Engineer: The binder covers a surface made mostly of loops, with a hydrophobic patch and a cluster of acidic side chains, on a lipocalin-like domain-containing protein from Bacteroidota.

The target sequence is: MKQSFFFVVTMLLFTTTSFAQSLVGKWAGEFPGQNGQPALKFTLTITDNTYQFDMGMDGKADVTGSYTSDGKQITIWDTAGENTCPSDQKGVYAYTLNGDTATFTKVSDACPGRGDAPLVVKKM

The starting minibinder is: QSSSFNSPHEMRDYYLEIRDALRSGEITESDLSDKELKFYRFAEKSMPRVEEKLEAAKREAAA

The two are predicted to dock like this:
């Protein structure tokens, strides 16, 4: 009894197109507390060309701004809000996306109101 | 001289340090670096809203 196996090894190239997770979405983070004072939660809402920052998560954005991205860094500038810098005071931030976590690290920023620590946010 | 801060709490503390030194006469605005003066002007304008948010957080934590 003769069995002929014709193995066509179809190399299914699983092209895992790793789509870089988009910055677009609503992100939550918090600033640390100190000296018995509580942490301060915030949201960062990002569209394809804008951001909104809501400190205290009261539904009123403190800062609205615009950004551009080259895929590794964003350039940001404020456009509206009560705690804004003039729009010519731009910031440049490197970012990483790892699962549901985005981390923004300052490269340069002319706005004195944006702090120096990495900003770590989680997708909501 | 510290020009860095990592939270609204630290921003407020740094602002108050400069403000109190100016009010006491320990320093004048000409003693501030350009970076420090820009920070102070921004923080002075921003402080009412920063205080509101910090106070709301304290009320929420106490509830």
């Amino acid at each position: 009894m003769k069995q002929s196996f014709f193995f066509v090894v179809t190399m299914l190239l699983f092209t895992t197109t790793s789509f870089a997770q988009s910055l677009v979405g609503k992100w939550a983070g918090e600033f640390p507390g100190q000296n018995g004072q509580p942490a301060l939660k915030f949201t960062l809402t990002i569209t394809d060309n804008t951001y909104q920052f809501d400190m205290g998560m009261d539904g009123k954005a403190d800062v609205t701004g615009s950004y551009t991205s080259d895929g590794k860094q964003i350039t940001i500038w404020d456009t509206a809000g009560e705690n804004t810098c003039p729009s010519d005071q731009k910031g440049v931030y490197a970012y990483t996306l790892n699962g549901d976590t985005a981390t923004f690290t300052k490269v340069s920023d002319a706005c004195p109101g944006r702090g120096d620590a990495p900003l770590v946010v989680k997708k909501m | 001289q510290s020009s860095s801060f990592n939270s609204p709490h630290e921003m407020r503390d740094y602002y108050l340090e400069i403000r109190d030194a100016l009010r006491s006469g320990e320093i004048t605005e000409s003693d501030l670096s350009d970076k420090e003066l820009k920070f102070y002007r921004f923080a002075e304008k921003s402080m009412p809203r920063v205080e509101e948010k910090l106070e709301a957080a304290k009320r929420e934590a106490a509830a």

Analyst: None of these binders has been made or tested, so every structure and outcome is a prediction. Each mutant of the binder is compared with the incumbent, the best design so far.

Engineer: Binder Ser4 rests on target Asp116, while Lys38 and Ser46 graze target Pro112 and Asn83. Are serine 4 to tyrosine, lysine 38 to glutamate and serine 46 to leucine likely to hurt the interaction?

Analyst: Yes, they are predicted to hurt it. Glu38 and Leu46 settle against those same neighbours, but Tyr4 finds no lasting partner. Its ring may be too bulky there, though the edits aren't separated.

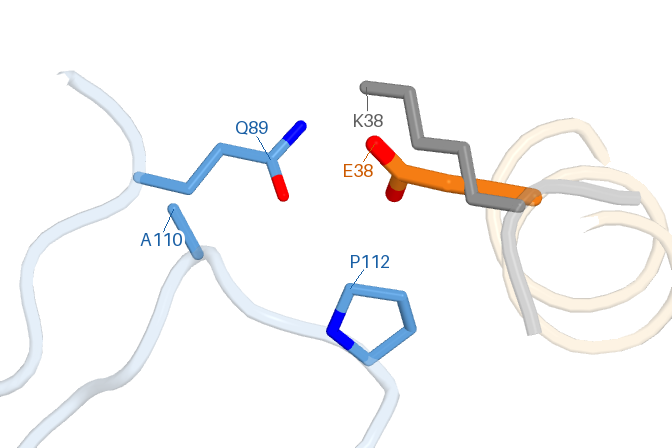
Lysine 38 to glutamate, with the old side chain gray, the new one orange, and target Gln89, Ala110 and Pro112 blue. Dashes in these pictures mark polar contacts in a single prediction; the text goes by what most predictions agree on, which may be fewer bonds.

Engineer: Binder His9 lies along target Gly33, Gln34 and Gln37, hydrogen-bonding to Gln37 and the Pro38 backbone. What's the verdict on histidine 9 to phenylalanine, with serine 46 to glutamine beside target Asn83?

Analyst: Unfavourable, with far weaker predicted binding. The mutant can't be placed reliably, so there are no contacts to explain why.

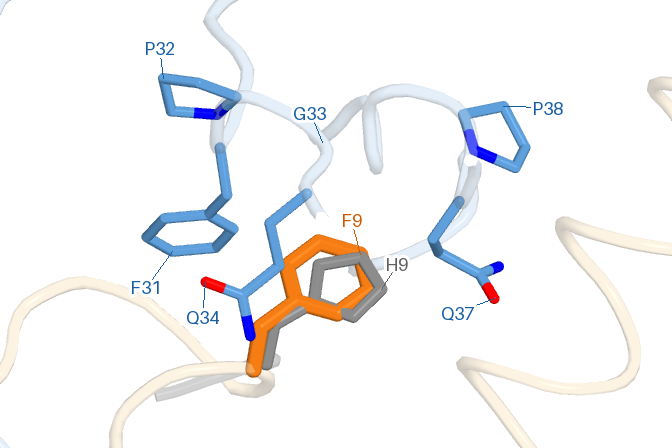
Histidine 9 to phenylalanine, beside target Gly33, Gln34, Gln37 and Pro38.

Engineer: Binder Phe42 sits against target Asn83, Cys85, Pro112 and Gly113, and Lys53 forms salt bridges with target Asp54, Asp58 and Asp62. Could phenylalanine 42 to tyrosine and lysine 53 to asparagine cost some grip?

Analyst: No, the modelled grip stays about the same, and the incumbent stands. Tyr42 adds a hydrogen bond to the target's Asn83 backbone, and Asn53 makes one to target Asp62. Binder Arg49 picks up target Asp58, perhaps helping offset the lost salt bridges.

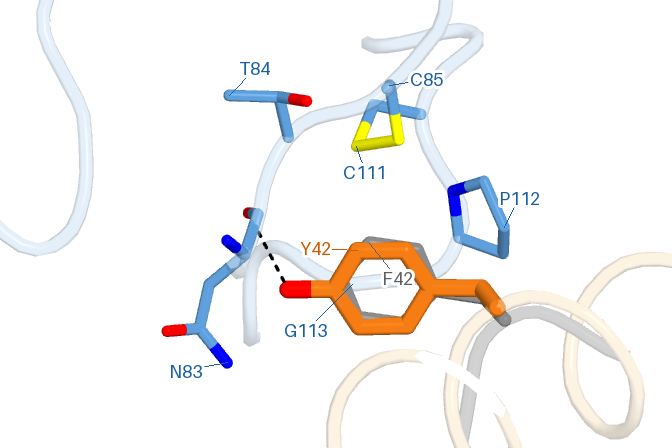
Phenylalanine 42 to tyrosine, among target Asn83, Cys85, Pro112 and Gly113.

Engineer: Binder His9 still lines the loop around target Gln34, and Phe39 skims target Pro112. What's the effect of histidine 9 to tyrosine with phenylalanine 39 to methionine?

Analyst: Positive, by prediction, and both edits carry forward. Tyr9 keeps the loop packing and the bond to the target's Pro38 backbone, while Met39 remains marginal. Binder Ser4 gains hydrogen bonds to target Lys106 and the Arg114 backbone, so the benefit may be partly indirect.

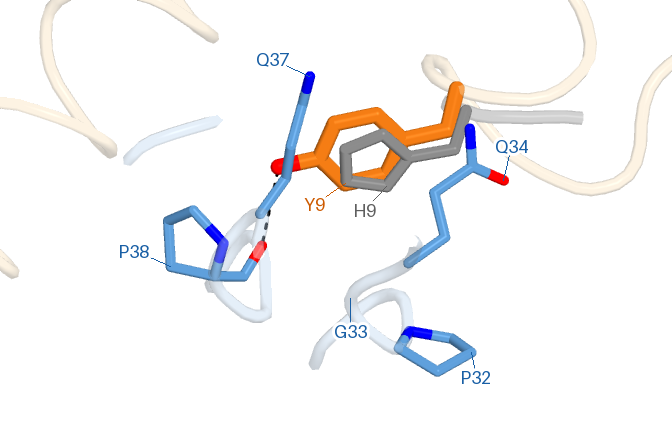
Histidine 9 to tyrosine, beside target Gly33, Gln34, Gln37 and Pro38.

Engineer: In the binder's opening loop, Phe5 pairs backbone to backbone with target Pro112 and Gly115, and Asn6 bonds to the backbone of target Asp116 and Ala117. Would phenylalanine 5 to histidine with asparagine 6 to leucine hurt?

Analyst: Yes, badly, the prediction says, and no dependable pose emerges. Leucine's side chain can't hydrogen-bond and histidine is more polar than phenylalanine, so either might unseat this loop.

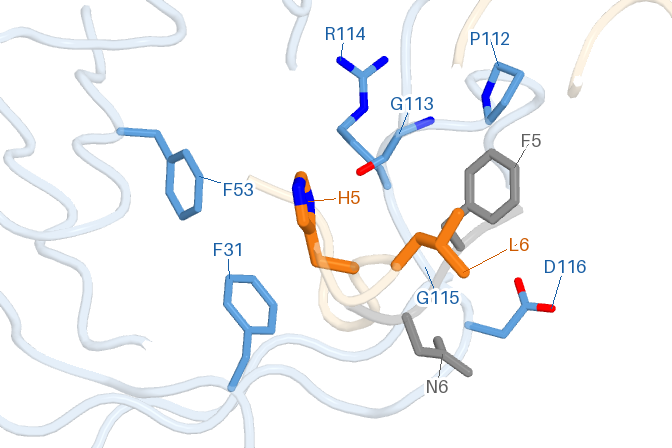
Phenylalanine 5 to histidine and asparagine 6 to leucine, laid onto the incumbent's pose near target Pro112, Gly115 and Asp116.

Engineer: What's the verdict on changing that same backbone-bonding asparagine 6 to phenylalanine, with alanine 57 to methionine, where Ala57 brushes target Pro38 and Leu40?

Analyst: Unfavourable, with much weaker computed binding. Phe6 leans on target Pro32 and Ala117, and Met57 on target Leu40, but Asn6's hydrogen bonds vanish. Hydrophobic contact seems a poor substitute for them.

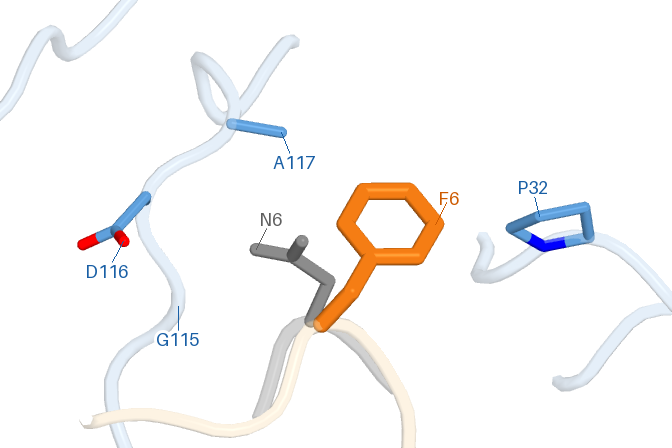
Asparagine 6 to phenylalanine, near target Pro32, Asp116 and Ala117.

Engineer: Binder Pro8, in the first helix, nestles against target Phe31, Leu40 and Met55. Arg49, in the second, salt-bridges target Asp62. Could proline 8 to valine and arginine 49 to tyrosine cost grip?

Analyst: Yes, the predicted grip loosens. Val8 reaches only target Met55, and Tyr49 lies against target Asp62, Glu82 and Asn83 without a complementary charge. Either loss could account for it.

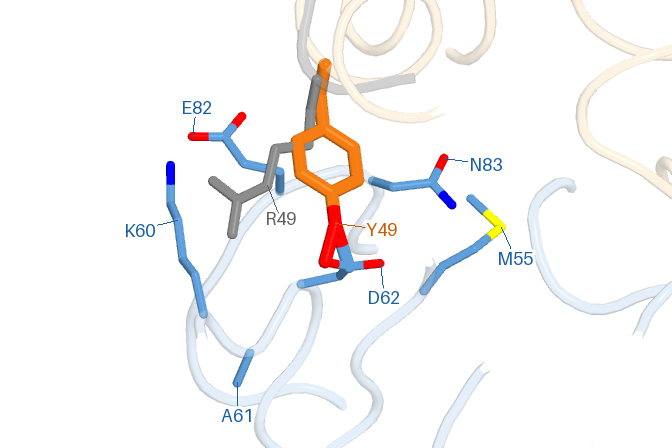
Arginine 49 to tyrosine, near target Asp62, Glu82 and Asn83.

Engineer: Binder Ser4 hydrogen-bonds to target Lys106, Asp116 and the Arg114 backbone, and Arg12 to target Gln37. What's the effect of serine 4 to isoleucine with arginine 12 to serine?

Analyst: Negative, as modelled. Ile4 touches target Pro112, Gly115 and Asp116 but lacks serine's hydroxyl, and Ser12 is probably too short to reach a partner.

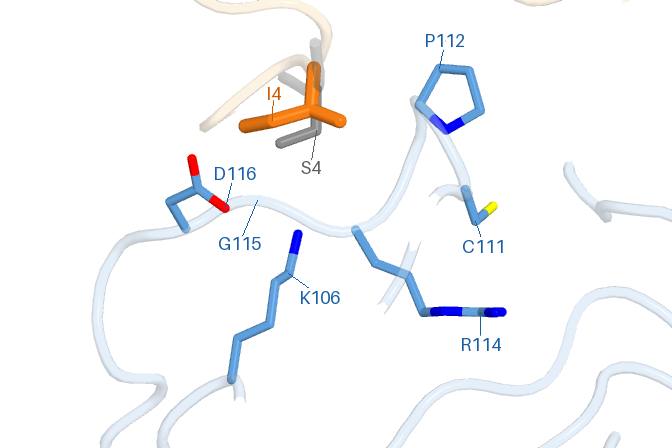
Serine 4 to isoleucine, near target Lys106, Pro112 and Asp116.

Engineer: Binder Ser7 contacts target Phe31, and Lys38 now meets target Pro112 and bonds to the Ala110 backbone. Are serine 7 to lysine and lysine 38 to glutamine likely to hurt?

Analyst: Yes, the expected damage is large. Lys7 moves to target Pro32, and Gln38 keeps target Pro112 but drops the hydrogen bond. Binder Ser4 and Ser46 also lose bonds, which suggests a wider disturbance.

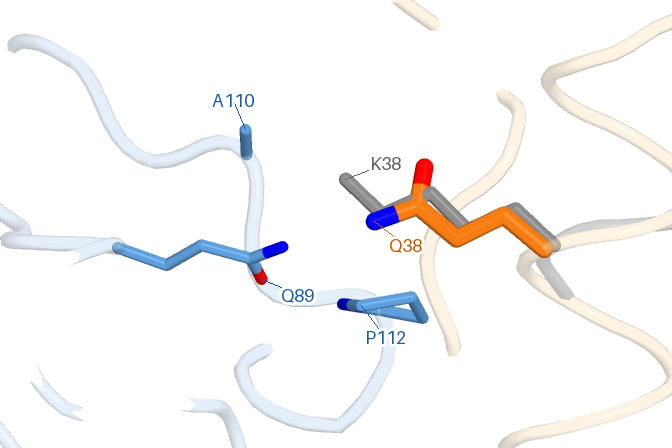
Lysine 38 to glutamine, beside target Gln89, Ala110 and Pro112.

Engineer: Binder Lys38 and Phe42 both touch target Pro112, with Phe42 also covering target Asn83, Cys85 and Gly113. What's the verdict on lysine 38 to tyrosine and phenylalanine 42 to leucine?

Analyst: Unfavourable, with weaker predicted binding. Tyr38 hydrogen-bonds to target Gln89, but Leu42 retains only target Pro112. Leucine apparently can't span the surface that the flat ring covers.

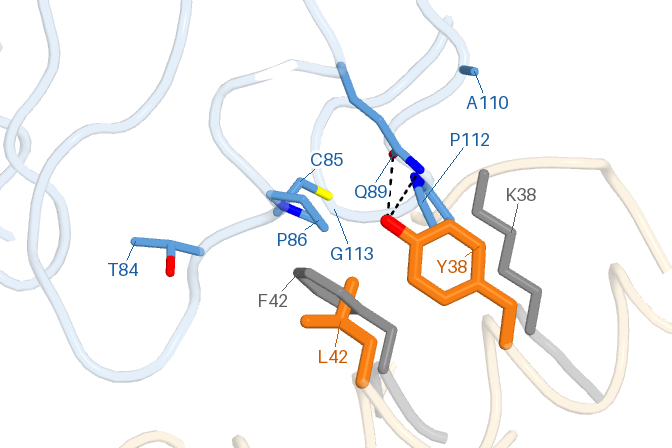
Phenylalanine 42 to leucine and lysine 38 to tyrosine, near target Cys85, Gln89 and Pro112.

Engineer: Binder Phe5 rests on target Pro112, and Arg12 bonds to target Gln37. Could phenylalanine 5 to glutamate and arginine 12 to lysine cost grip?

Analyst: Yes, the computed grip loosens sharply. The binder shifts, Glu5 loses the backbone pairing and only grazes target Phe31, and Lys12 holds nothing steadily. A charge in place of the ring may dislodge the loop.

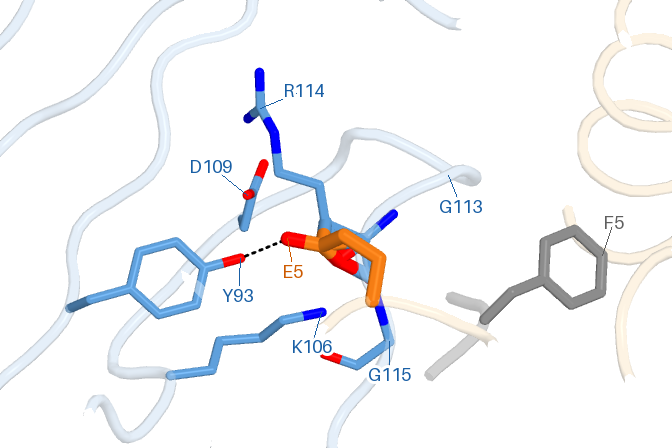
Phenylalanine 5 to glutamate, with the old binder laid onto the new pose near target Lys106, Arg114 and Gly115.

Engineer: Binder Ser2 skims target Asp116, Ser4 hydrogen-bonds to it, and Phe42 spans target Asn83 and Pro112. What's the effect of serine 2 to asparagine, serine 4 to aspartate and phenylalanine 42 to tyrosine?

Analyst: Negative, and strongly so in the prediction. Asn2 stays peripheral, and Tyr42 keeps its packing and again bonds to the target's Asn83 backbone. The likelier culprit is Asp4, which loses serine's hydrogen bonds and puts a negative charge beside target Asp116.

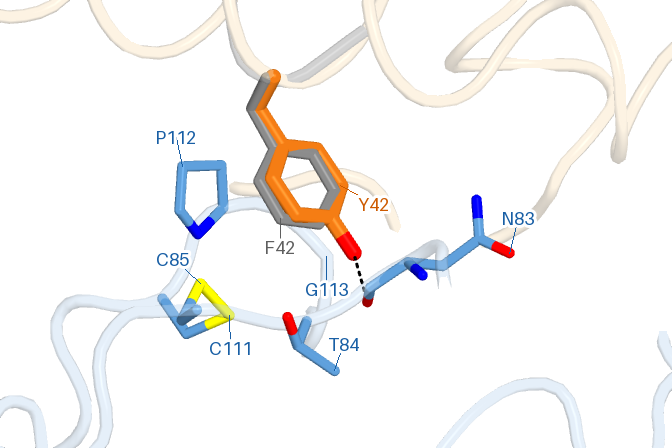
Phenylalanine 42 to tyrosine, beside target Asn83, Cys85 and Pro112.

Engineer: Binder Ser3 brushes target Pro112, while Phe5 pairs with the backbone there and at target Gly115. Would serine 3 to glutamine with phenylalanine 5 to tyrosine hurt?

Analyst: No, the predicted interaction is about the same, so the incumbent stays. Both new residues keep the old contacts. Binder Ser4 loses its bonds to target Lys106 and Arg114, so that loss alone probably doesn't explain earlier setbacks.

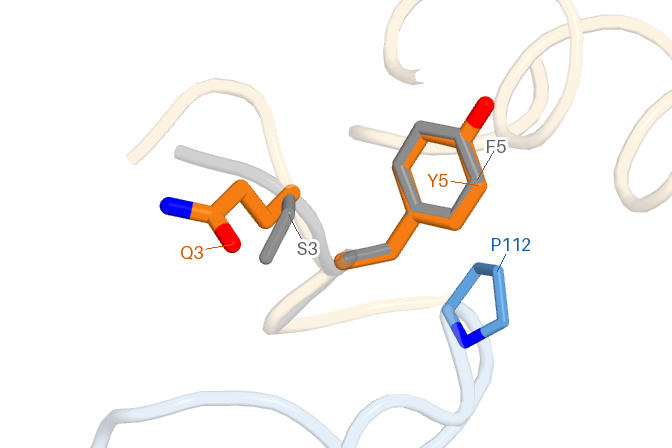
Phenylalanine 5 to tyrosine and serine 3 to glutamine, beside target Pro112.

Engineer: Binder Val50 hardly reaches target Met55 and Asn83, while Lys53 touches target Met55 and salt-bridges Asp54, Asp58 and Asp62. What's the verdict on valine 50 to phenylalanine and lysine 53 to valine?

Analyst: Favourable: predicted binding improves, and both edits join the incumbent. Val53 sits on target Met55 and Gly56, Phe50 grazes target Leu40, and binder Tyr9 now reaches that leucine too. The lost salt bridges may be worth little, since burying lysine means stripping away its water.

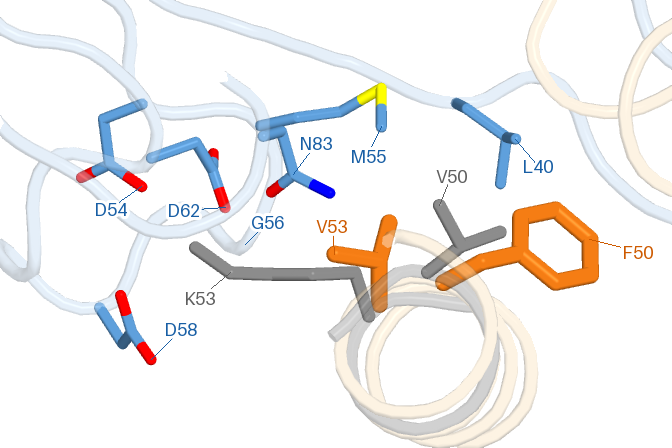
Lysine 53 to valine and valine 50 to phenylalanine, near target Leu40, Met55, Gly56 and Asp62.

Engineer: Binder Phe5 and Phe42 both still lean on target Pro112, and Phe42 on target Cys85 too. Could phenylalanine 5 to tyrosine with phenylalanine 42 to tryptophan cost grip?

Analyst: Yes, the modelled grip loosens greatly. Trp42 loses target Cys85, and Tyr5's backbone pairing slips to target Asp116. Since Tyr5 is tolerated in an earlier mutant, the larger ring at 42 is the suspect, alone or in combination.

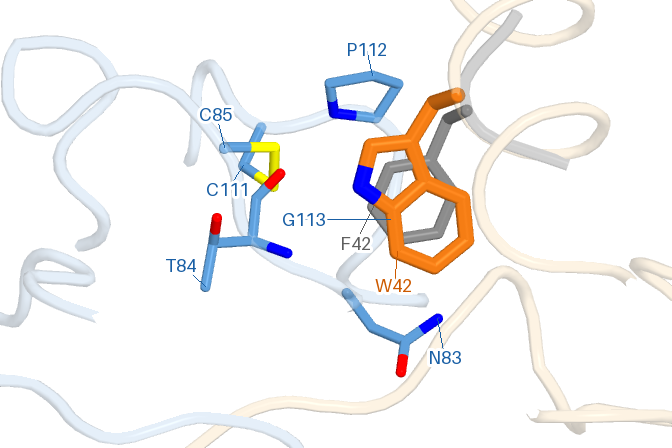
Phenylalanine 42 to tryptophan, among target Asn83, Cys85, Pro112 and Gly113.

Engineer: Binder Lys38 bonds to target Gln89 and the Ala110 backbone, Ser46 bonds to target Asn83, and Ala56 has no stable partner. What's the effect of lysine 38 to glutamate, serine 46 to glycine and alanine 56 to lysine?

Analyst: Positive, as computed, and all three carry forward. Glu38 bonds to target Gln89, binder Lys35 takes over target Ala110, and Lys56 skims target Gly56 and Met57. Gly46 scarcely meets target Asn83 but may make room, as binder Phe42 gains a backbone hydrogen bond to that residue. No single edit can be credited.

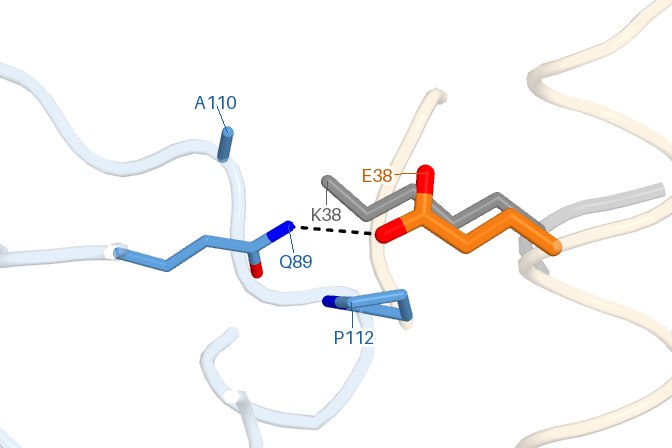
Lysine 38 to glutamate, beside target Gln89, Ala110 and Pro112.

Engineer: Binder Gly46 lies just by target Asn83, and Phe50 now rests on target Leu40. Are glycine 46 to asparagine and phenylalanine 50 to tryptophan likely to hurt?

Analyst: Yes, they are expected to. Asn46 hydrogen-bonds to target Asn83, and Trp50 turns to target Met55, Asp62 and Asn83. Binder Phe42 loses its hold on that asparagine, so crowding may outweigh the new contacts.

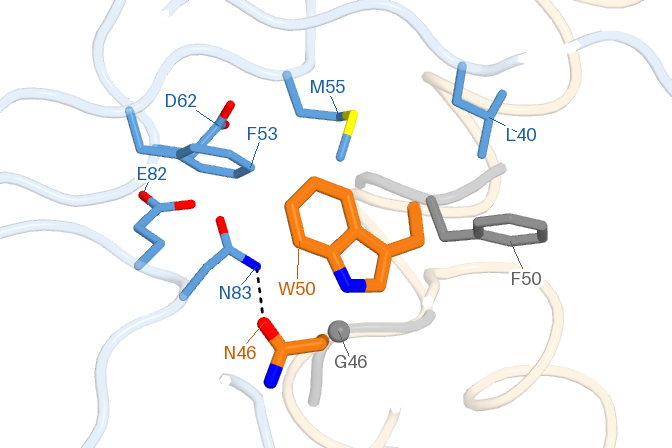
Phenylalanine 50 to tryptophan and glycine 46 to asparagine, near target Leu40, Met55, Asp62 and Asn83.

Engineer: Binder Pro8 still covers target Phe31, Leu40 and Met55. What's the verdict on proline 8 to arginine, with glycine 46 to alanine beside target Asn83?

Analyst: Unfavourable, with weaker modelled binding. Arg8 keeps target Phe31 and Met55 but loses Leu40, while Ala46 only brushes target Asn83. A long, charged side chain probably fits this hydrophobic patch less well than proline's compact ring.

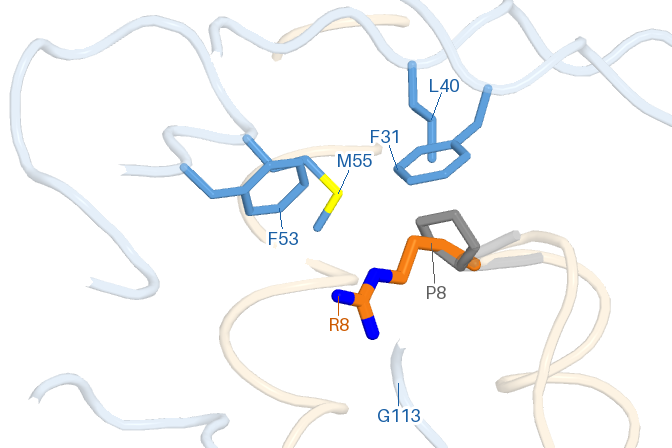
Proline 8 to arginine, against target Phe31, Leu40 and Met55.

Engineer: Which design comes out best overall?

Analyst: The incumbent with Tyr9, Glu38, Met39, Gly46, Phe50, Val53 and Lys56. It is predicted to bind far better than the start, with a confidently modelled interface.

Its sequence is: QSSSFNSPYEMRDYYLEIRDALRSGEITESDLSDKELEMYRFAEKGMPRFEEVLEKAKREAAA

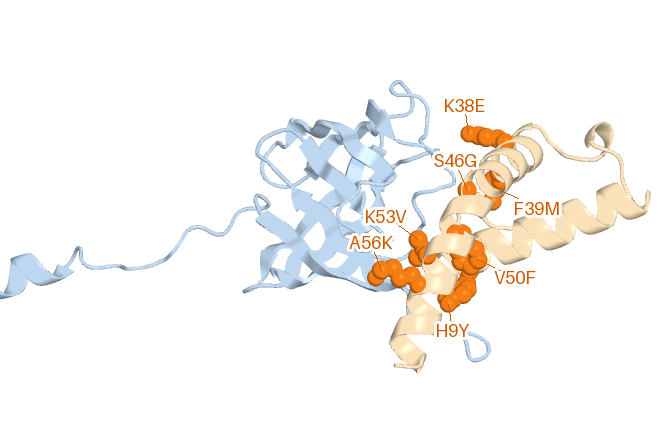
The final complex, with the target pale blue, the binder pale orange and the side chains that differ from the start as orange spheres.

Engineer: What does this target want from a binder?

Analyst: The edits come in groups, so each preference is an inference. In the binder's opening loop, the predictions favor a small hydroxyl at 4 beside target Lys106 and Asp116, phenylalanine at 5 on target Pro112, and asparagine at 6 for bonds to the target's backbone. In the first helix, they favor Pro8 on the hydrophobic patch, Tyr9 along the neighbouring loop, and Arg12 reaching target Gln37.

In the second helix, they favor Phe42 between target Asn83 and Pro112, glycine leaving room at 46, Arg49 facing the acidic cluster, and hydrophobic Phe50 and Val53 on target Leu40 and Met55. Binder Glu38 appears in both a better and a worse mutant, and tyrosine at 5 or 42 in both neutral and far worse ones, so those choices are less certain.

The predictions disfavor mutants with bulk or negative charge at binder position 4, glutamate or histidine at 5, hydrophobic side chains at 6, valine or arginine at 8, leucine or tryptophan at 42, or larger side chains at 46 crowding target Asn83.